Changing a nanobody against the sulfur carrier protein ThiS

The target, ThiS from Flexistipes sinusarabici: MKLFVNDEEKHIEKDALLLHDLLLENGVENPDTVVVQLNGEFVEKGSYRKTYAKENDKVDFLYFVGGGRYERFNY

The starting nanobody: QVQLQESGGGLVQAGGSLRLSCAASGSISSNILMGWYRQAPGKQRELVAVIVEVYTIYADSVKGRFTISRDNAKNTVYLQMDSLRPEDTAVYYCNASDFRNRDDDYWGQGTQVTVSS

The two are predicted to dock like this:
Amino acid sequence: MKLFVNDEEKHIEKDALLLHDLLLENGVENPDTVVVQLNGEFVEKGSYRKTYAKENDKVDFLYFVGGGRYERFNY
Amino acid sequence: QVQLQESGGGLVQAGGSLRLSCAASGSISSNILMGWYRQAPGKQRELVAVIVEVYTIYADSVKGRFTISRDNAKNTVYLQMDSLRPEDTAVYYCNASDFRNRDDDYWGQGTQVTVSS
């Protein structure tokens, strides 16, 4: 499937992927520290393991890194 | 456009408490993250807390001591600061950031918090 992750086109050899797993594949160590929008709507953290990214979905996320540093994508 | 006004800063003894307020005016979209940052002299500005929808995120240094909350009816975000320490001394800034539009980033003028030993 084709996805748009933080405005970058991604190709994944699956028809669907859980948001939780997508975050892990994008280098997020702890998905619970991430704020996610799916197609412009915020997703509850409790739903990351129940919500799928599918063909042409747009996934945007921000995360904050501990240790006295923090980062935002799309900022 | 969003305009932010902080209040509630001041001088407090270590172990004390303060409550900061940030009143937002103008149009607030559902994509706006509201938060608090702080900058101590000679240091870079650092995250304190962020709230969006029901999400709250805290810096490790303030977890369990600071609480961010929001009153949507008043377009106001609060930072309750308990068990204050001298290292919490900084200018505290309210921030409103658009999740989607990196050019829509709004800051208040800052409020000084000074924690004496």

The site centers on target strands carrying the hydrophobic V35, F42, L62 and F64 beside the polar Q37 and D60, with E44 and K45 nearby. The binder approaches with its three variable loops, CDR1, CDR2 and CDR3, and some framework residues. All complexes here are modeled, and all binding outcomes are predicted from them rather than measured.

Residues are numbered sequentially along each chain, not by an antibody scheme. Every change is in the binder, and each design is compared with the parent, the best design up to that point.

What do S30->N in CDR1 and Y55->W in CDR2 do to the starting nanobody?

Result: Predicted binding is about the same, and the parent stays. Binder S30 only grazes target F42, while Y55 lies against target V35, E44 and K45 and hydrogen-bonds to target Y48. Tryptophan is larger and lacks the hydroxyl, but the new complex is too uncertain to show where either replacement sits.

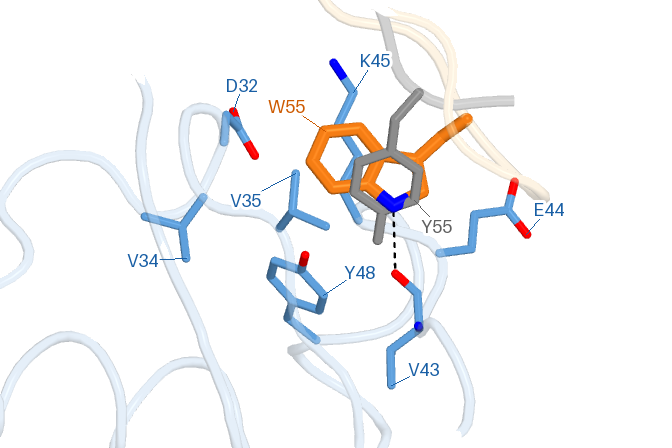
Y55->W near target V35, E44, K45 and Y48, with the old side chain gray, the new one orange and target residues blue. Each close-up shows one of several predicted models, with close polar atoms joined by dashes; only those that persist from model to model count as bonds in the text.

How does the binder fare with V50->S and Y55->F, both in CDR2?

Result: Predicted binding is weaker, so neither is kept. Serine puts a small polar group where binder V50 meets the ring of target F64, and phenylalanine removes the hydroxyl of Y55. Lost hydrophobic packing is a plausible cost, but no reliable pose is available to check it.

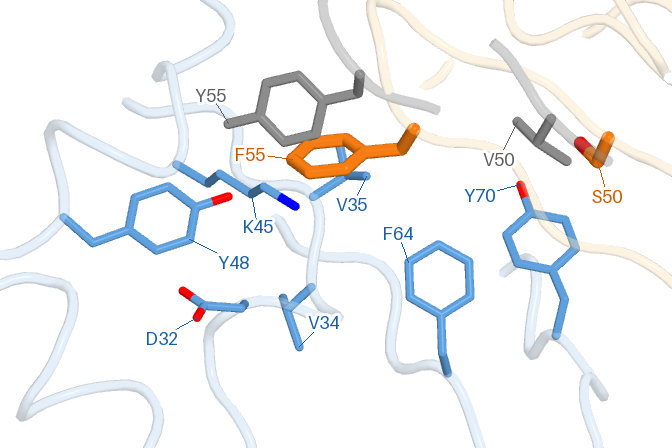
Y55->F and V50->S near target V35, K45, Y48 and F64.

What follows from Y55->V in CDR2 with D104->V in CDR3?

Result: The pair is predicted to strengthen binding, and this design becomes the parent. Of the tyrosine's partners, binder V55 keeps only target K45. Its neighbors gain: the backbone of T56 hydrogen-bonds to target K45, and I57 reaches target T33 and V35, although V52 leaves target V35. A smaller side chain may let CDR2 settle differently. Position 104 has no lasting target contact before or after.

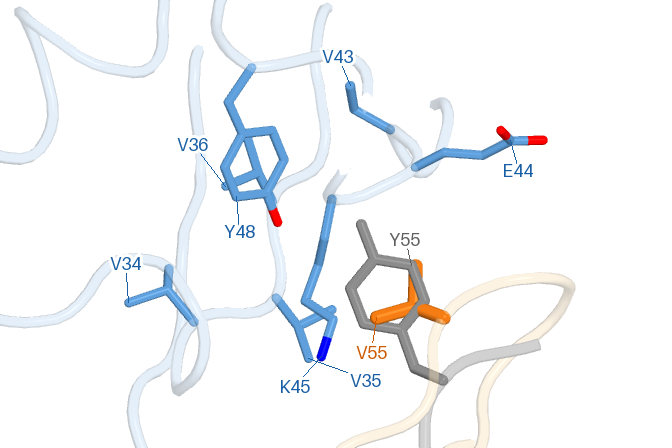
Y55->V near target V35, E44, K45 and Y48.

Does N31->H in CDR1 with V55->D help or hurt?

Result: It is expected to hurt, and the parent stands. Binder H31 preserves the hydrogen bond to target Q37. D55 touches target E44, forms a salt bridge with target K45 and hydrogen-bonds to its backbone. However, binder V52 and E53 lose target F42 and I57 loses target T33, while L33 picks up target F42 and V52 regains target V35. The new polar bonds may not repay the rearranged packing and the placement of a carboxylate beside the acidic E44.

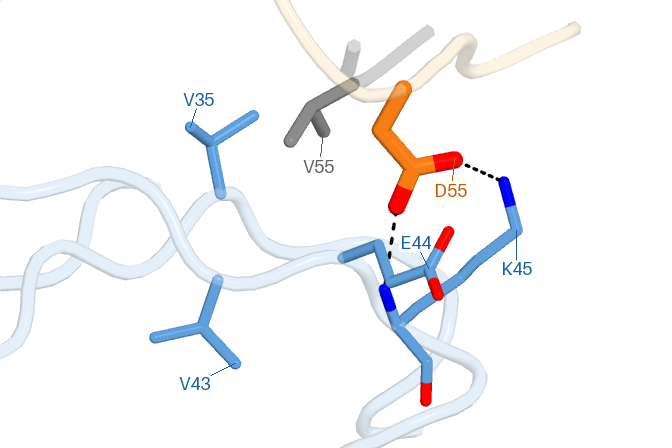
V55->D near target V35, V43, E44 and K45.

What is the effect of I32->M in CDR1 and D103->G in CDR3?

Result: Predicted binding is essentially unchanged, and neither is carried forward. Neither position holds a steady contact with the target in either form, which fits the outcome. Binder V52 regains target V35 without an evident net benefit.

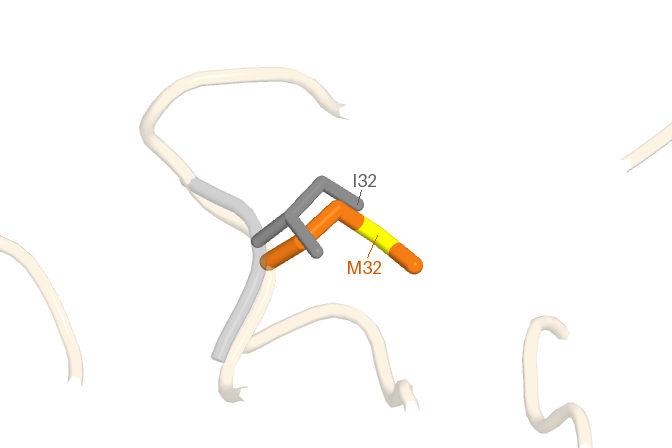
I32->M, with no target residue close enough to be drawn.

What happens with I57->F in CDR2 and F99->L in CDR3?

Result: Predicted binding is far weaker, and both are dropped. In the parent, binder I57 contacts target T33, V35, K45 and F64, and F99 lies among target V35, Q37, F42, D60, F61 and L62. One change adds a rigid ring and the other removes one. Either could spoil a close fit, but the variant cannot be placed with confidence.

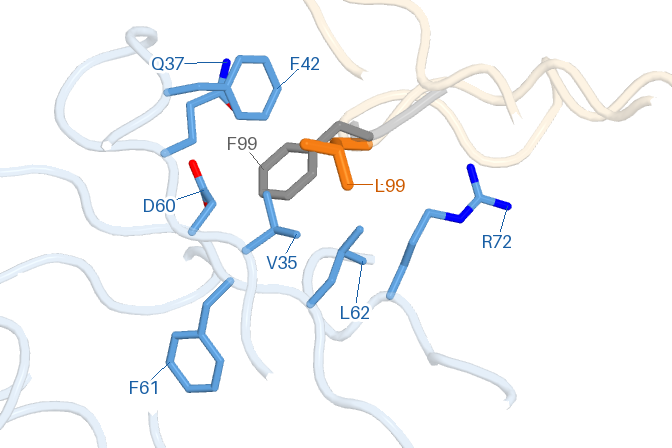
F99->L near target V35, Q37, F42, D60, F61 and L62.

How does I57->M do when paired with D98->Y in CDR3?

Result: The pair is expected to reduce affinity greatly, so the parent is retained. Methionine replaces the compact, branched I57 with a longer, flexible chain. Binder D98 has no steady target contact here, but a bulky tyrosine could disturb the adjacent F99. Without a dependable pose, both explanations remain conjecture.

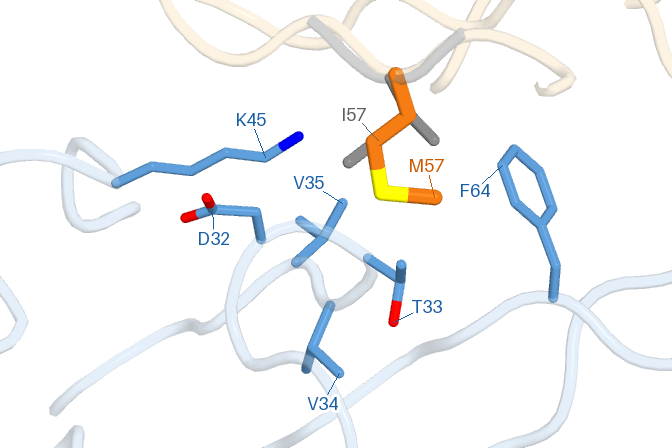
I57->M near target T33, V35, K45 and F64.

What comes of R102->P and V104->D, both in CDR3?

Result: Predicted binding holds about level, and the parent keeps R102 and V104. Binder P102 touches target L62 and E71, where arginine had no stable partner. Binder V50 trades target F64 for Y70, and L33 and Y37 gain contacts with the target's tail. Position 104 still makes no lasting contact. Restoring its aspartate at no clear cost hints that Y55->V drove the earlier gain, though proline could mask a loss.

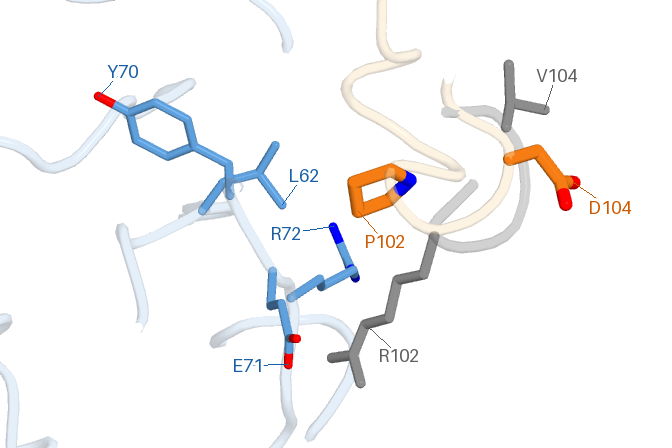
R102->P and V104->D near target L62, Y70, E71 and R72, with the old binder laid onto the new pose.

How does the parent respond to V55->I in CDR2 and R100->H in CDR3?

Result: These changes are predicted to boost binding, and both pass into a new parent. Binder I55 rests on target V35 and F42 instead of K45, and V52 returns to target V35. H100 hydrogen-bonds to target Q37, as arginine does in the outgoing parent, and also packs against target D60. Isoleucine's extra carbon plausibly suits the hydrophobic patch, but the two contributions cannot be separated.

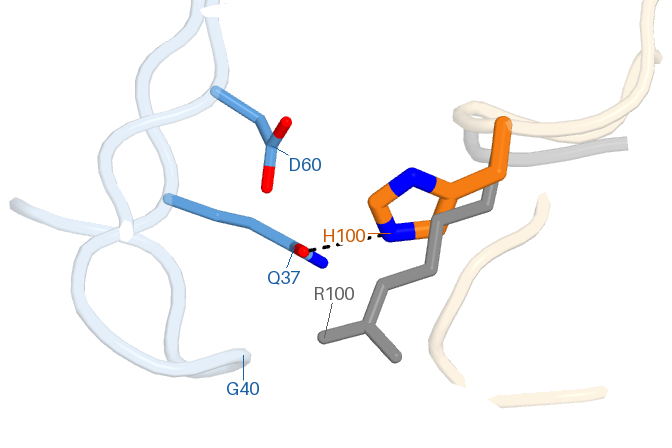
R100->H near target Q37, G40 and D60.

What do E53->D in CDR2 and F99->L do to this parent?

Result: Predicted binding is much weaker, and they are discarded. Binder E53 lies against target F42, and aspartate offers a shorter chain for that contact. F99 has the same side-chain partners as before and now a backbone hydrogen bond to target R69. Leucine may fill its space poorly, although the model gives no trustworthy arrangement.

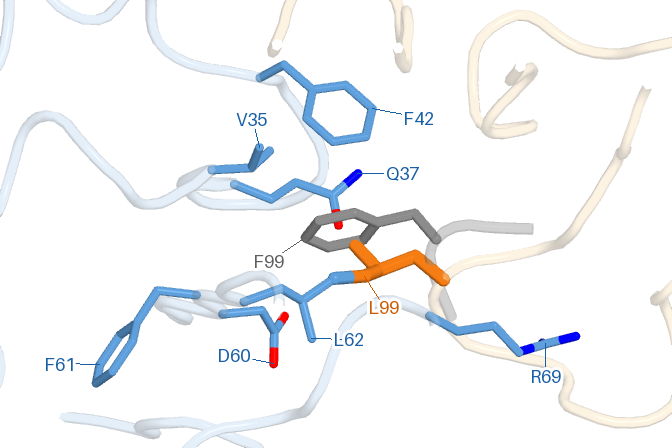
F99->L near target V35, Q37, F42, L62 and R69.

What about F99->L alongside N31->L?

Result: This pair is predicted to diminish binding sharply, and the parent remains. A leucine side chain cannot make binder N31's hydrogen bond to target Q37. The pose is again unresolved. F99->L has now accompanied a large predicted loss with three different partners, which points toward the missing ring without isolating it.

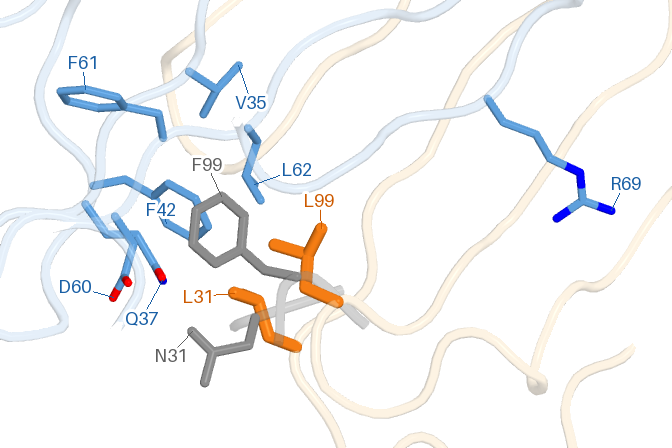
F99->L and N31->L near target Q37, F42, D60 and L62.

Where do D98->S and F99->A leave the binder?

Result: They are expected to hurt badly and are not kept. Binder D98 and F99 both hydrogen-bond to target R69 through their backbones, which the replacements could in principle still do. Alanine, however, removes the whole ring, presumably leaving a gap against target V35, F42 and L62. The variant's position is too doubtful to confirm this.

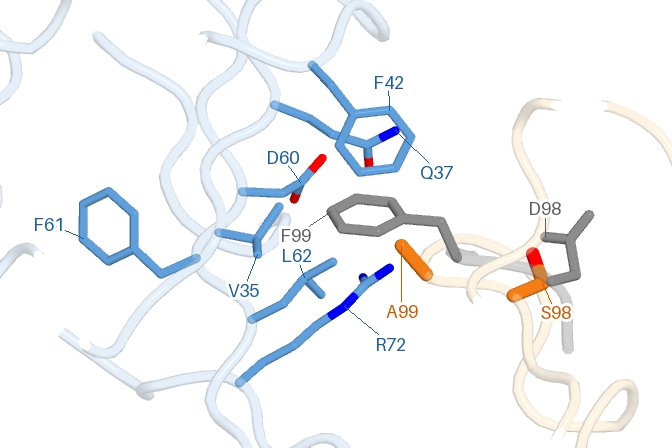
F99->A and D98->S near target V35, Q37, F42 and L62.

What is predicted for N31->F in CDR1 with S97->Q in CDR3?

Result: Predicted binding is far weaker, leaving the parent in place. Binder F31 packs against target F42 but gives up the hydrogen bond to target Q37. Q97 merely brushes target R69 and Y70, whereas serine hydrogen-bonds to R69. Binder V54 also loses target E44. The lost hydrogen bonds may outweigh the aromatic contact and a new salt bridge from binder R102 to target E71.

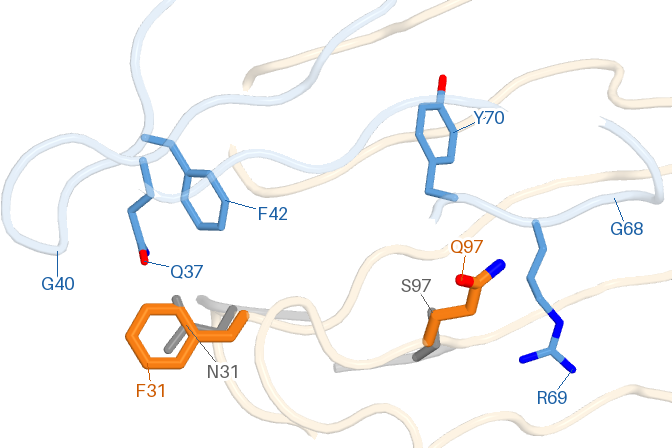
N31->F and S97->Q near target Q37, F42, R69 and Y70.

How do S97->K and F99->Y compare with the parent?

Result: They are expected to reduce affinity substantially, and both are set aside. Lysine brings a positive charge to a binder position that bonds with the positive target R69. Tyrosine keeps the ring of F99 but adds a hydroxyl in closely packed surroundings. Repulsion and crowding are both possible, but no credible pose distinguishes them.

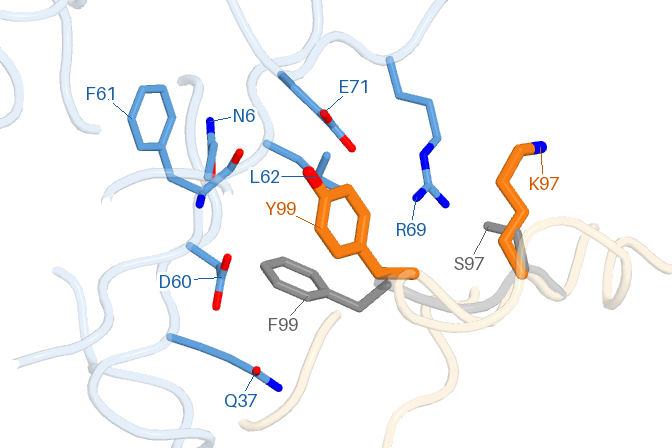
F99->Y and S97->K near target Q37, D60, L62 and R69, with the variant laid onto the earlier design's pose.

What does I57->L do together with S97->Y?

Result: Predicted binding is weaker, so the parent continues. Binder L57 retains target T33 and F64 but loses V34 and V35. Binder V52 and I55 also leave target V35, and V54 leaves target E44. Y97 trades serine's hydrogen bond for packing against target L62 and R69, and R69 finds new polar partners in binder Y37, N95 and D105. Those additions seem not to offset CDR2's retreat from target V35.

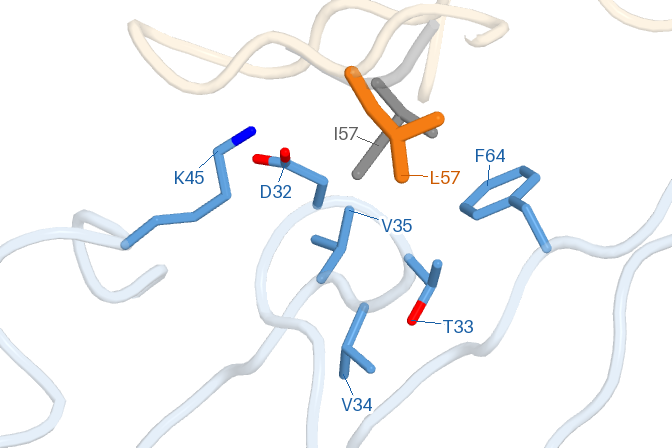
I57->L near target T33, V34, V35 and F64.

What is the outcome of H100->R and R102->I in CDR3?

Result: The pair is predicted to weaken binding greatly and is not adopted. Binder R100 forms a salt bridge with target D60 but lacks histidine's hydrogen bond to target Q37. I102 touches target R72 and removes a positive charge from beside target R69. These exchanges do not explain so large a loss, especially as earlier parents carry R100.

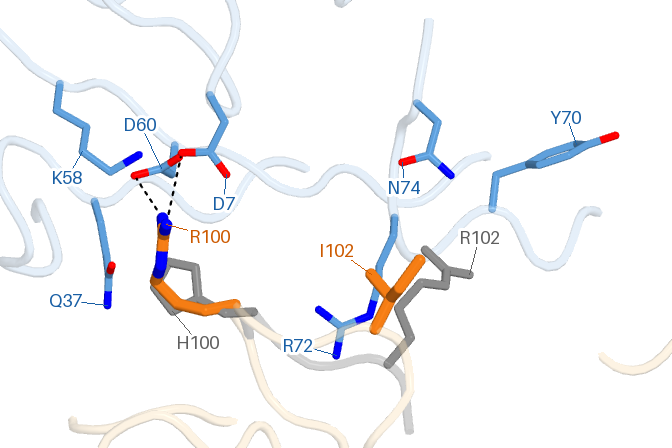
H100->R and R102->I near target Q37, K58, D60 and R72.

How does the binder do with N31->W and R102->Q?

Result: These changes are expected to hurt, and the parent is unchanged. Binder W31 packs against target Q37 instead of hydrogen-bonding to it, while H100 loses target D60 and V54 loses target E44. Q102 removes the like charge near target R69 but scarcely reaches target E71. The bulky ring may unsettle the contacts around Q37, though the second change could contribute.

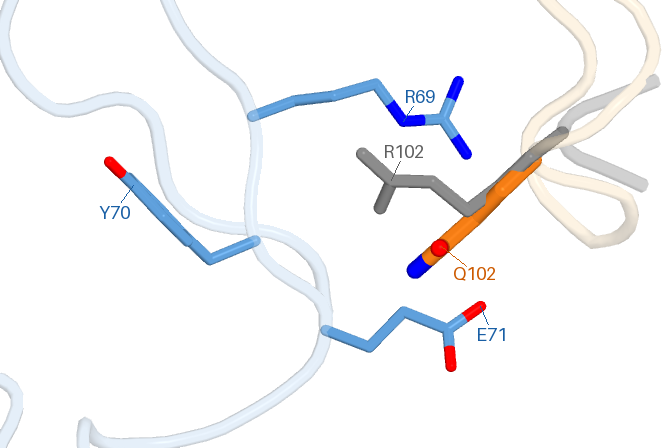
R102->Q near target R69, Y70 and E71.

What follows from V52->L and E53->Y, neighbors in CDR2?

Result: Predicted binding is much weaker, and neither is retained. Binder V52 touches target V35 and F42, and E53 also leans on F42. Enlarging both may overfill this region, but the complex is too poorly defined to show a clash.

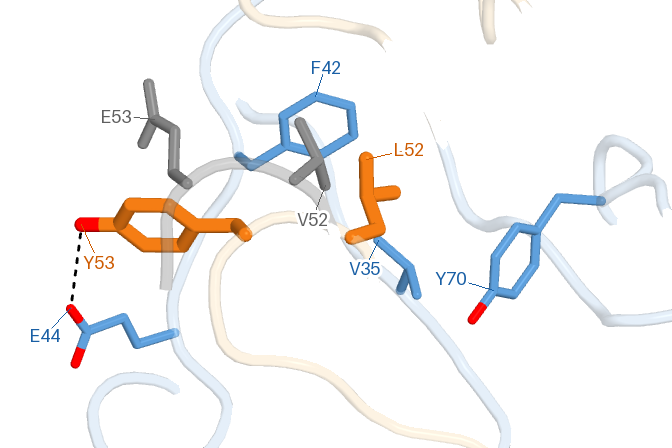
V52->L and E53->Y near target V35, F42 and E44.

What is the effect of S30->Y in CDR1 with V54->T in CDR2?

Result: They are expected to enhance affinity, and both are kept. Where serine only grazes target F42, binder Y30 packs against target E41 and F42 and hydrogen-bonds to the F42 backbone. T54 has less contact with target E44 than valine does, and framework K63 gains a salt bridge to target D32. Tyrosine's reach, ring and hydroxyl offer the likeliest explanation, though that change is never tested alone.

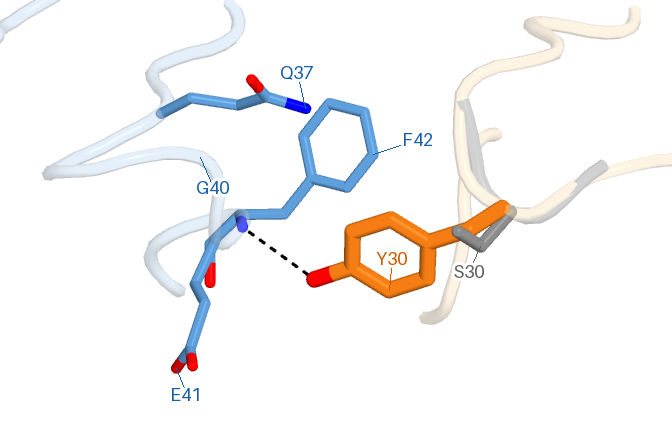
S30->Y near target Q37, G40, E41 and F42.

This last design is the best overall: QVQLQESGGGLVQAGGSLRLSCAASGSISYNILMGWYRQAPGKQRELVAVIVETITIYADSVKGRFTISRDNAKNTVYLQMDSLRPEDTAVYYCNASDFHNRDVDYWGQGTQVTVSS

It differs from the start by S30->Y, V54->T, Y55->I, R100->H and D104->V. Its predicted binding is far stronger than that of the starting nanobody, and its interface is modeled with moderate confidence.

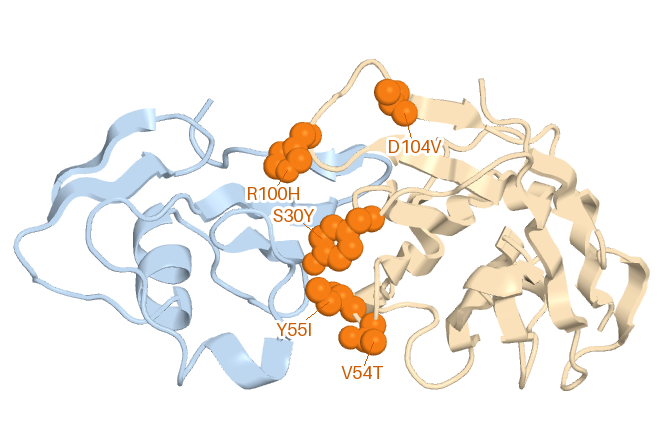
The final complex, with the target pale blue, the binder pale orange and side chains that differ from the start as orange spheres.

The predictions favor close hydrophobic cover of target V35, F42, L62 and F64, although paired changes make each individual preference an inference. Binder F99 appears central, since every design replacing it with leucine, alanine or tyrosine has much weaker predicted binding. In CDR2, the favored side chains are branched and aliphatic: V50 against target F64, V52 and I55 against target V35 and F42, and I57 spanning target T33 to V35 and F64.

Around that patch, the predictions favor polar groups that fit: binder N31 and H100 for target Q37, a small S97 for target R69, and Y30, which both packs against target F42 and bonds to its backbone. Binder positions 32, 103 and 104 show no steady contact and little sign of a preference. The predictions argue against large hydrophobic residues at 31, longer side chains at 97, added bulk at 52 and 53, reshaping I57, and gaining a salt bridge at the expense of existing packing or hydrogen bonds.